Biochemist: How does an antibody grip a surface where acidic side chains, which prefer water, sit beside aromatic rings, which prefer burial? That is the problem posed by this site on a Pseudomonas DUF7661 domain-containing protein.

The target is MMIYDVFGKLLGVRKAGEHWQVFRVDTGEGKHSRMHEVVIPDFVTEGEIAAWLDDIYHESARGPHREVKRLQ

The starting Fv is VH: EVQLVESGGGLVKPGGSLRLSCAASGFTFSKHWMHWVRQTPEKRLEWVATIWSNAGGTYFPDSVKGRFTISRDNAKNSLYLQMNSLRAEDTAVYYCARDARGPNGIYTRAMDVWGQGTTVTVSS VL: DIVMTQTPLSLSVTPGQPASISCKSSQRLSVSNGRYYLNWYLQKPGQSPQLLIYYASNRASGVPDRFSGSGSGTDFTLKISRVEAEDVGVYYCMQGQGRSLTFGGGTKVEIK

Predicted starting complex, target first:
Amino acid sequence: MMIYDVFGKLLGVRKAGEHWQVFRVDTGEGKHSRMHEVVIPDFVTEGEIAAWLDDIYHESARGPHREVKRLQ
Amino acid sequence: EVQLVESGGGLVKPGGSLRLSCAASGFTFSKHWMHWVRQTPEKRLEWVATIWSNAGGTYFPDSVKGRFTISRDNAKNSLYLQMNSLRAEDTAVYYCARDARGPNGIYTRAMDVWGQGTTVTVSS
Amino acid sequence: DIVMTQTPLSLSVTPGQPASISCKSSQRLSVSNGRYYLNWYLQKPGQSPQLLIYYASNRASGVPDRFSGSGSGTDFTLKISRVEAEDVGVYYCMQGQGRSLTFGGGTKVEIK
């Protein structure tokens, strides 16, 4: 599962079949929960996901968290 | 009032260029993907271009790819379509359209606000 | 590209009677998180298109409940339970699932 730092929040992304799945990730416990409300379109490539998350959440950029970064 | 207003249409010869503008007001322009859609004289609707809110991604159909460029200036609430190497089949009314944001900012691919359109005629 | 085929090309409807418009895709549309990116638009005479239905079945803001959408896979339907005079115009379906957005050819609805 890919992990992104989205303006200070950790989101996980994996491919299930031909669709993307998005998870909220807890750094302390390794827990994650499905975020059904976040739908990455199937045509978005793995390399585009960080920019896509930046586009959807960029109004949440505050303080030191100025961009979306892939962590793993 | 949420509003989109297109301008820049006109008569142009084949092989020529035009730049269309779309002025947005009444909403936070930088939160929305934007589209250009054209309507042919036969009343067919054809999608022409998409741009992400942050201008980080753009999409075009093969019929205009390489000839048309979409851009935006979020500080000026403006969307642009640069059309080069125009052909007779590019004759249409050109609309700018706002992509609706769903709950929690989810991209919907639904065009919930349209401008009044600007007419482009490509003729010898 | 995914081709969207609408039937019929035109309808002539007595006021107060139901109407039904079909939209078929050239490819089976994938379900993303339980949704179909299938939209319906109405263009009234002399106006720009307006959104009626998104996600195949959700009414846009301000759209009367006499409009309903349904369908899955390749087959989608717009129904008007009782046609009114202000419903006259051309109806278009559109798929937004792929990288390309494609519209149906349109269905003209008239009052007889």

Structural biologist: All structures and binding outcomes here are computed, not measured. H: and L: mark the antibody's heavy and light chains, each numbered sequentially; target residues have no prefix.

Biochemist: What happens with H:Y107F and H:R109V in CDR-H3?

Structural biologist: H:Y107 has no consistent contact, while H:R109 rests on F43. Computed binding goes down, so the start remains our reference, the best design so far. No reliable pose emerges, leaving the cause unclear.

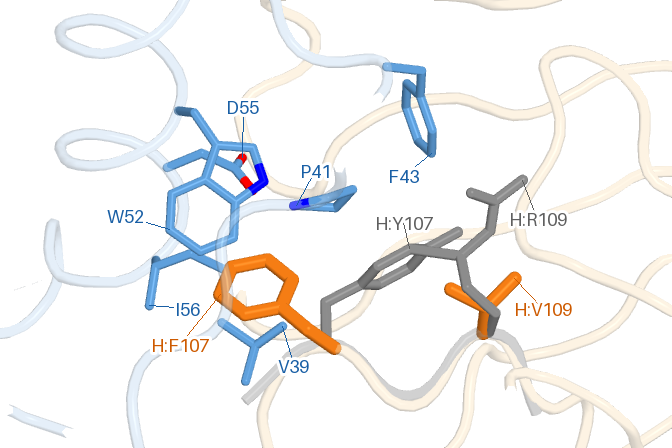
H:Y107F and H:R109V are overlaid on the starting pose near P41, F43 and W52, with old side chains gray, new ones orange and target residues blue. Throughout, dashed lines are the polar contacts of just the one model drawn; the discussion ignores those that don't recur across predictions.

Biochemist: And H:N54H in CDR-H2?

Structural biologist: The asparagine lies against D55, in a target helix, and hydrogen-bonds to it through the backbone. The change is expected to enhance affinity, making this candidate the reference. Histidine keeps that bond and leans on H58. The ring contact probably outweighs the loss of H:S30's backbone bond to H58.

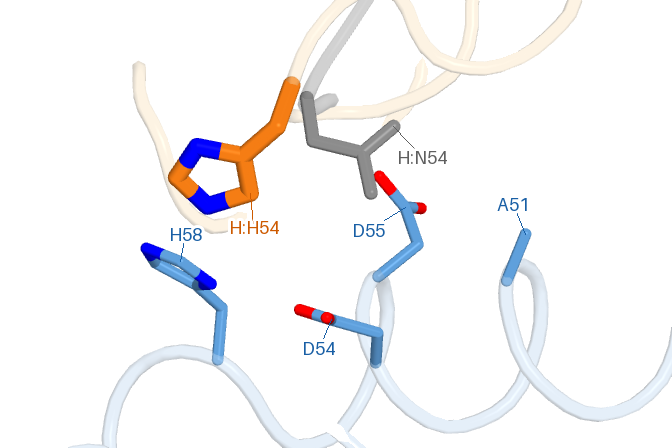
H:N54H is shown with D54, D55 and H58.

Biochemist: What about H:K31R in CDR-H1 with H:G56K in CDR-H2?

Structural biologist: H:K31 touches E59; H:G56 has no regular partner. Computed binding goes up, and both changes carry forward. H:R31 holds no lasting contact, but H:K56 lies along A51, D54 and D55 and forms a salt bridge with D54. A positive charge against this acidic helix is a plausible reason, though the pair leaves credit uncertain.

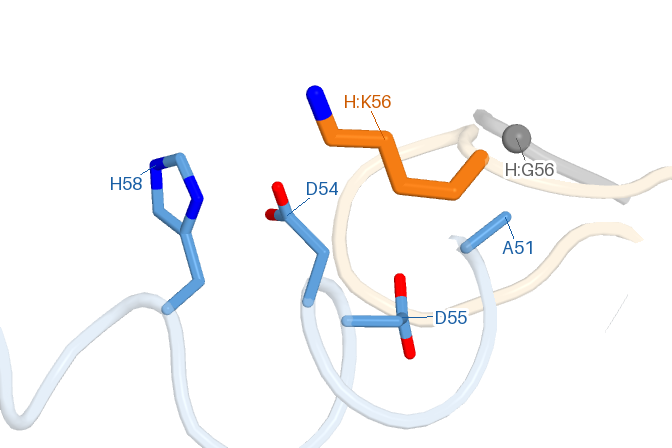
H:G56K appears beside A51, D54 and D55.

Biochemist: Suppose H:W52L in CDR-H2 accompanies L:S32Q in CDR-L1?

Structural biologist: The tryptophan covers A51, W52 and D55; the serine grazes H19, V39 and D42. Predicted affinity is about level, so the reference stays. Leucine retains W52 and D55, and glutamine only skims V39 through D42. H:H54 loses its hydrogen bonds to D55 and E59, perhaps offset by a new one from H:S53 to D55.

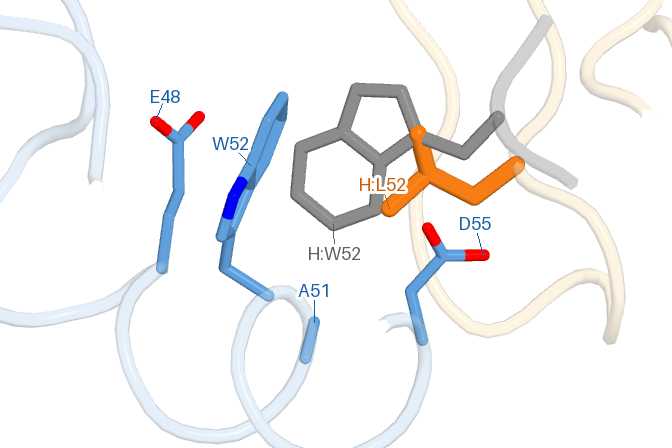
H:W52L is drawn with A51, W52 and D55.

Biochemist: How about H:Y107W with L:R99N in CDR-L3?

Structural biologist: H:Y107 still lacks a stable partner, whereas L:R99 lies on F43 and pairs with E48. These changes are expected to reduce affinity and are dropped. Tryptophan finds no steady contact, and asparagine only brushes F43. Losing arginine's reach and salt bridge is the likelier cause.

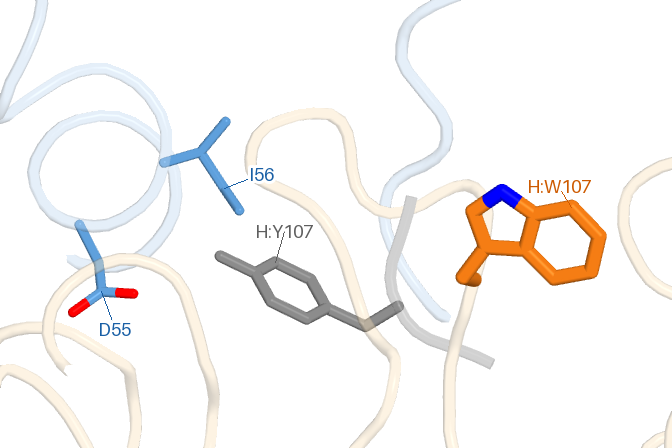
H:Y107W is shown with D55 and I56.

Biochemist: What does H:W52L do alone?

Structural biologist: It replaces the same ring over A51, W52 and D55. Computed binding hardly moves, and the reference keeps tryptophan. Leucine again gives up A51, with the same hydrogen-bond trade nearby, while H:Y107 picks up V39. A smaller hydrophobic side chain apparently suffices.

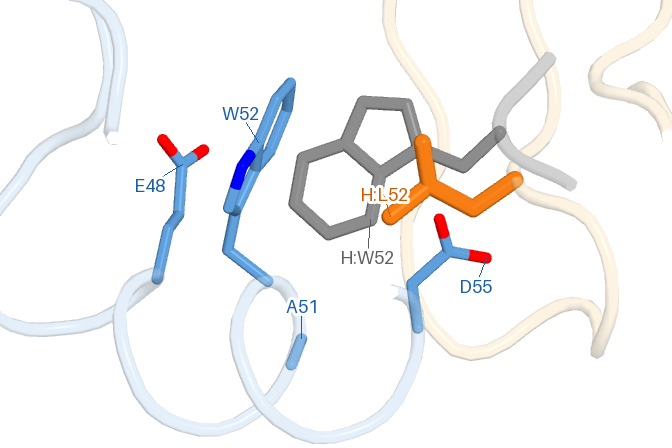
H:W52L appears among E48, A51, W52 and D55.

Biochemist: And H:Y59M in CDR-H2 with L:S30R in CDR-L1?

Structural biologist: The tyrosine sits against F43, and the serine just reaches E18 and D42. Together the changes are expected to enhance affinity, giving a new reference. Methionine preserves the F43 contact, arginine forms a salt bridge with E18, and H:A55 and H:K56 gain backbone bonds to D55. Both the added charge pair and the extra helix bonds may contribute.

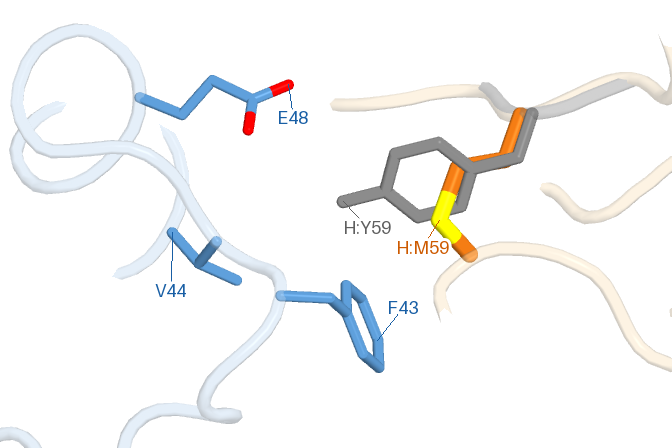
H:Y59M is drawn beside F43, V44 and E48.

Biochemist: What follows from H:K56A?

Structural biologist: The lysine spans A51, D54 and D55, pairing its charge with D54. Down goes computed binding, so lysine stays. Alanine merely grazes A51, and the bridge from L:R30 to E18 also disappears. This single change shows that lysine matters in the model, probably through both length and charge.

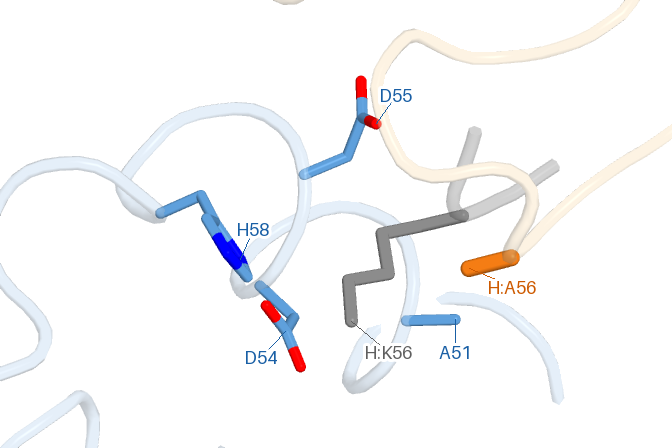
H:K56A is shown near A51, D54 and D55.

Biochemist: How do L:R30K and L:R99H fare?

Structural biologist: L:R30 pairs with E18. L:R99 pairs with E48, rests on F43 and hydrogen-bonds to the F43 backbone. The combination is expected to reduce affinity, and both arginines remain. Lysine scarcely reaches E18; histidine still touches F43 but offers E48 a hydrogen bond in place of a salt bridge. Arginine's long reach and broad charged tip may suit these acids better.

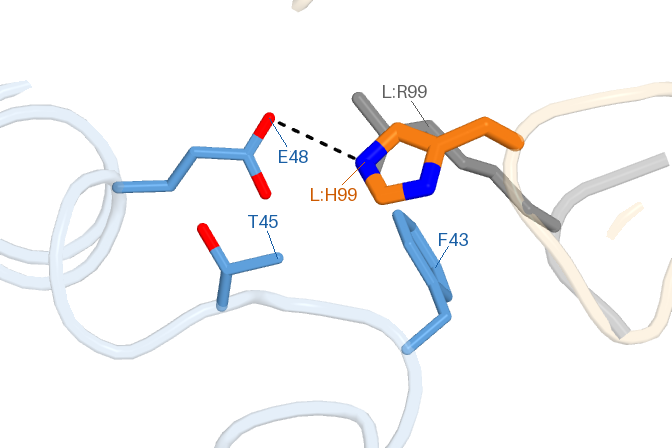
L:R99H appears with F43, T45 and E48.

Biochemist: What about H:W52K with H:G105D in CDR-H3?

Structural biologist: H:W52 covers A51, W52 and D55, while H:G105 has no persistent contact. Computed binding goes down sharply, and the reference holds. Without a dependable pose, I can only suggest that burying lysine is costly, or that the acidic surface repels aspartate.

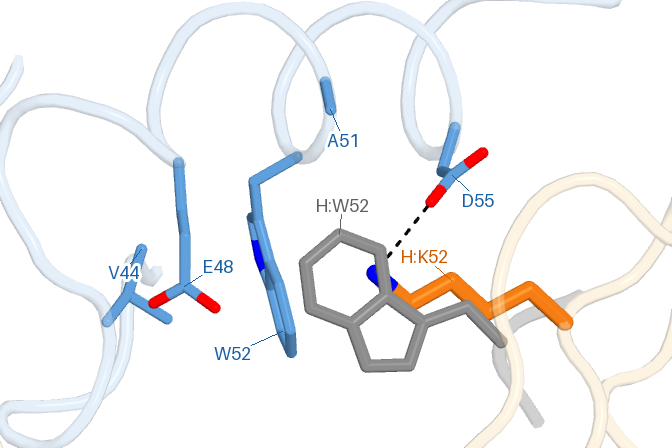
H:W52K is drawn with V44, A51, W52 and D55.

Biochemist: And H:H54S with L:R99F?

Structural biologist: The histidine contacts H58 and E59 and makes a backbone bond to D55; the arginine holds F43 and E48. This pair is expected to reduce affinity greatly and is left behind. Serine bonds to D55 but abandons H58 and E59, while phenylalanine keeps only F43. Weakening two separate anchors could explain the size of the drop.

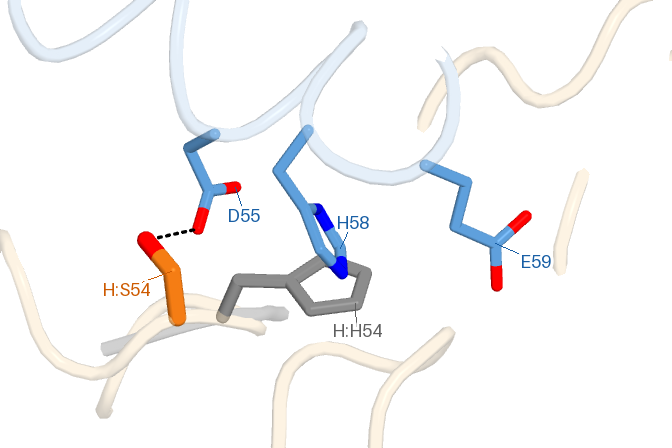
H:H54S is shown beside D55, H58 and E59.

Biochemist: What if H:H54G comes with H:K56A?

Structural biologist: Between them, the original residues cover A51, D54, D55, H58 and E59. Computed binding goes far down, so neither change is kept. Glycine retains its backbone bond to D55 and alanine touches A51, but their other contacts vanish. The fall exceeds that for H:K56A alone, suggesting that histidine's packing matters too.

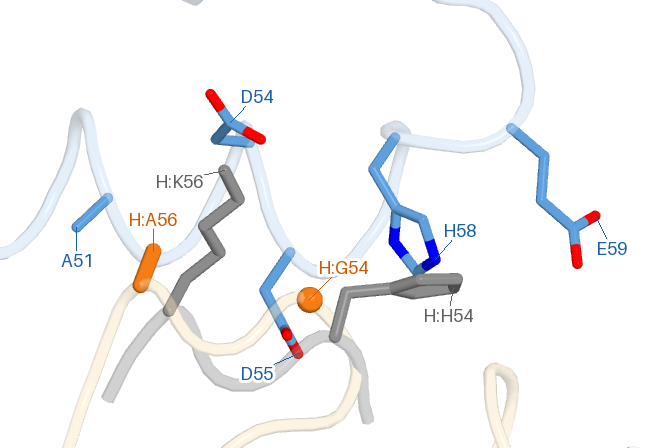
H:H54G and H:K56A appear with A51, D54, D55, H58 and E59.

Biochemist: How about H:W33I in CDR-H1 with H:W52F?

Structural biologist: H:W33 now rests on F43, and H:W52 on A51, W52 and D55. The changes are expected to reduce affinity substantially, leaving the reference in place. The antibody shifts: isoleucine meets D55, phenylalanine keeps A51 and W52, and H:H54 through H:K56 lose their backbone bonds to D55. Since H:W52L is tolerated, I suspect the loss of H:W33, though no candidate isolates it.

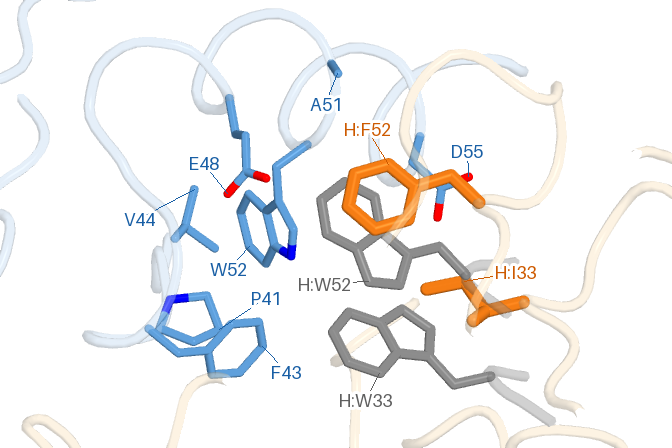
H:W33I and H:W52F are drawn with F43, A51, W52 and D55.

Biochemist: And H:S30Y in CDR-H1 with H:G105Y?

Structural biologist: The serine hydrogen-bonds to E59; the glycine has no settled partner. Computed binding is essentially unchanged, and the reference stands. H:Y30 lies against E59, H:Y105 finds no regular contact, and H:K56 loses its bridge to D54. New packing may balance the losses, but the contacts don't settle it.

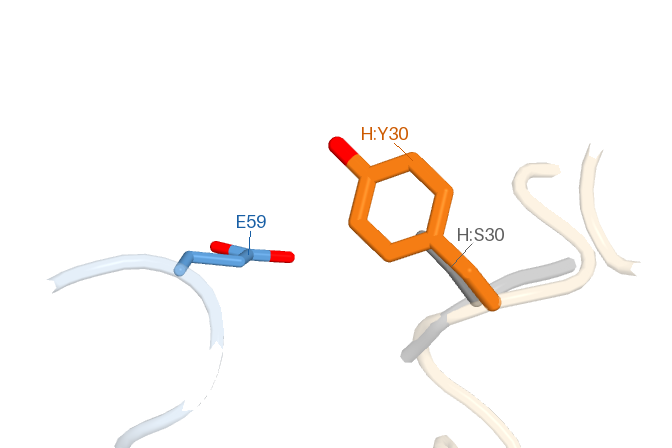
H:S30Y is shown next to E59.

Biochemist: What about H:A55G in CDR-H2 with L:Q97T in CDR-L3?

Structural biologist: The alanine makes a backbone bond to D55, and the glutamine brushes F43. Computed binding goes up, and both changes join the reference. Their own contacts stay the same, but H:W33 and H:Y107 now meet W52, and H:W52 reaches V44, while H:I106 leaves V38 and V39. Glycine's flexibility might let the aromatic rings settle, although either change could be responsible.

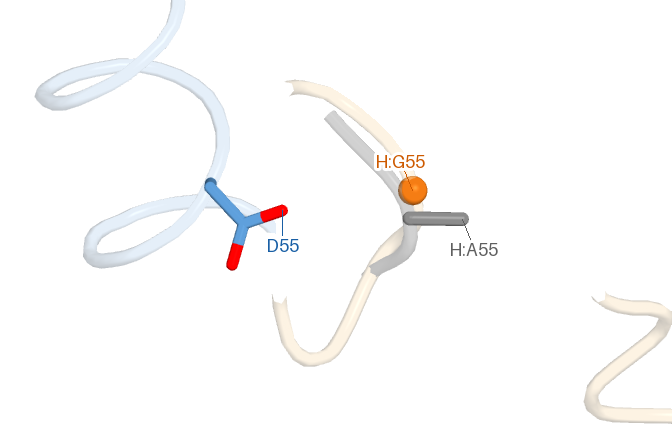
H:A55G appears beside D55.

Biochemist: Which candidate is best overall?

Structural biologist: That one, with predicted binding far above the start. It carries H:K31R, H:N54H, H:A55G, H:G56K, H:Y59M, L:S30R and L:Q97T.

Its sequence is VH: EVQLVESGGGLVKPGGSLRLSCAASGFTFSRHWMHWVRQTPEKRLEWVATIWSHGKGTMFPDSVKGRFTISRDNAKNSLYLQMNSLRAEDTAVYYCARDARGPNGIYTRAMDVWGQGTTVTVSS VL: DIVMTQTPLSLSVTPGQPASISCKSSQRLRVSNGRYYLNWYLQKPGQSPQLLIYYASNRASGVPDRFSGSGSGTDFTLKISRVEAEDVGVYYCMQGTGRSLTFGGGTKVEIK

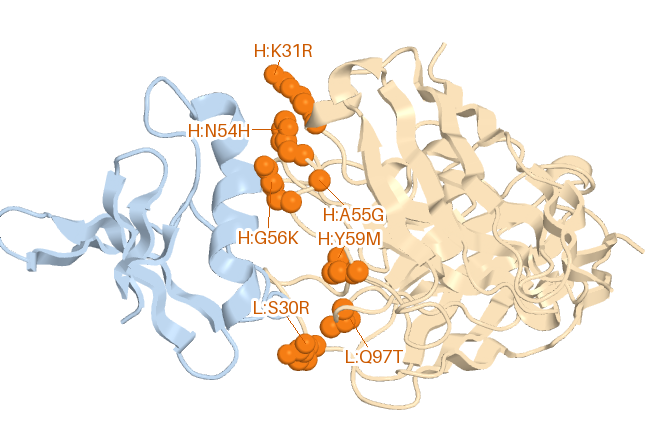
The final complex shows the target in pale blue and the antibody in pale orange, with changed side chains as orange spheres.

Biochemist: So what does this target want from a binder?

Structural biologist: The predictions favor a hydrophobic center bordered by long, positive side chains. H:W33, H:W52, H:M59, H:I106, H:Y107 and H:R109 cover the patch around F43 and W52. Around it, H:K56 pairs with D54, L:R30 with E18 and L:R99 with E48. H:S53 through H:K56 hold D55 with backbone hydrogen bonds, and the H:H54 ring meets H58.

Leucine can stand in for H:W52, but the predictions disfavor trimming H:K56. With less certainty, because the changes come in pairs, they also argue against shrinking H:H54 or H:W33, replacing the interface arginines, or putting a charge in place of H:W52.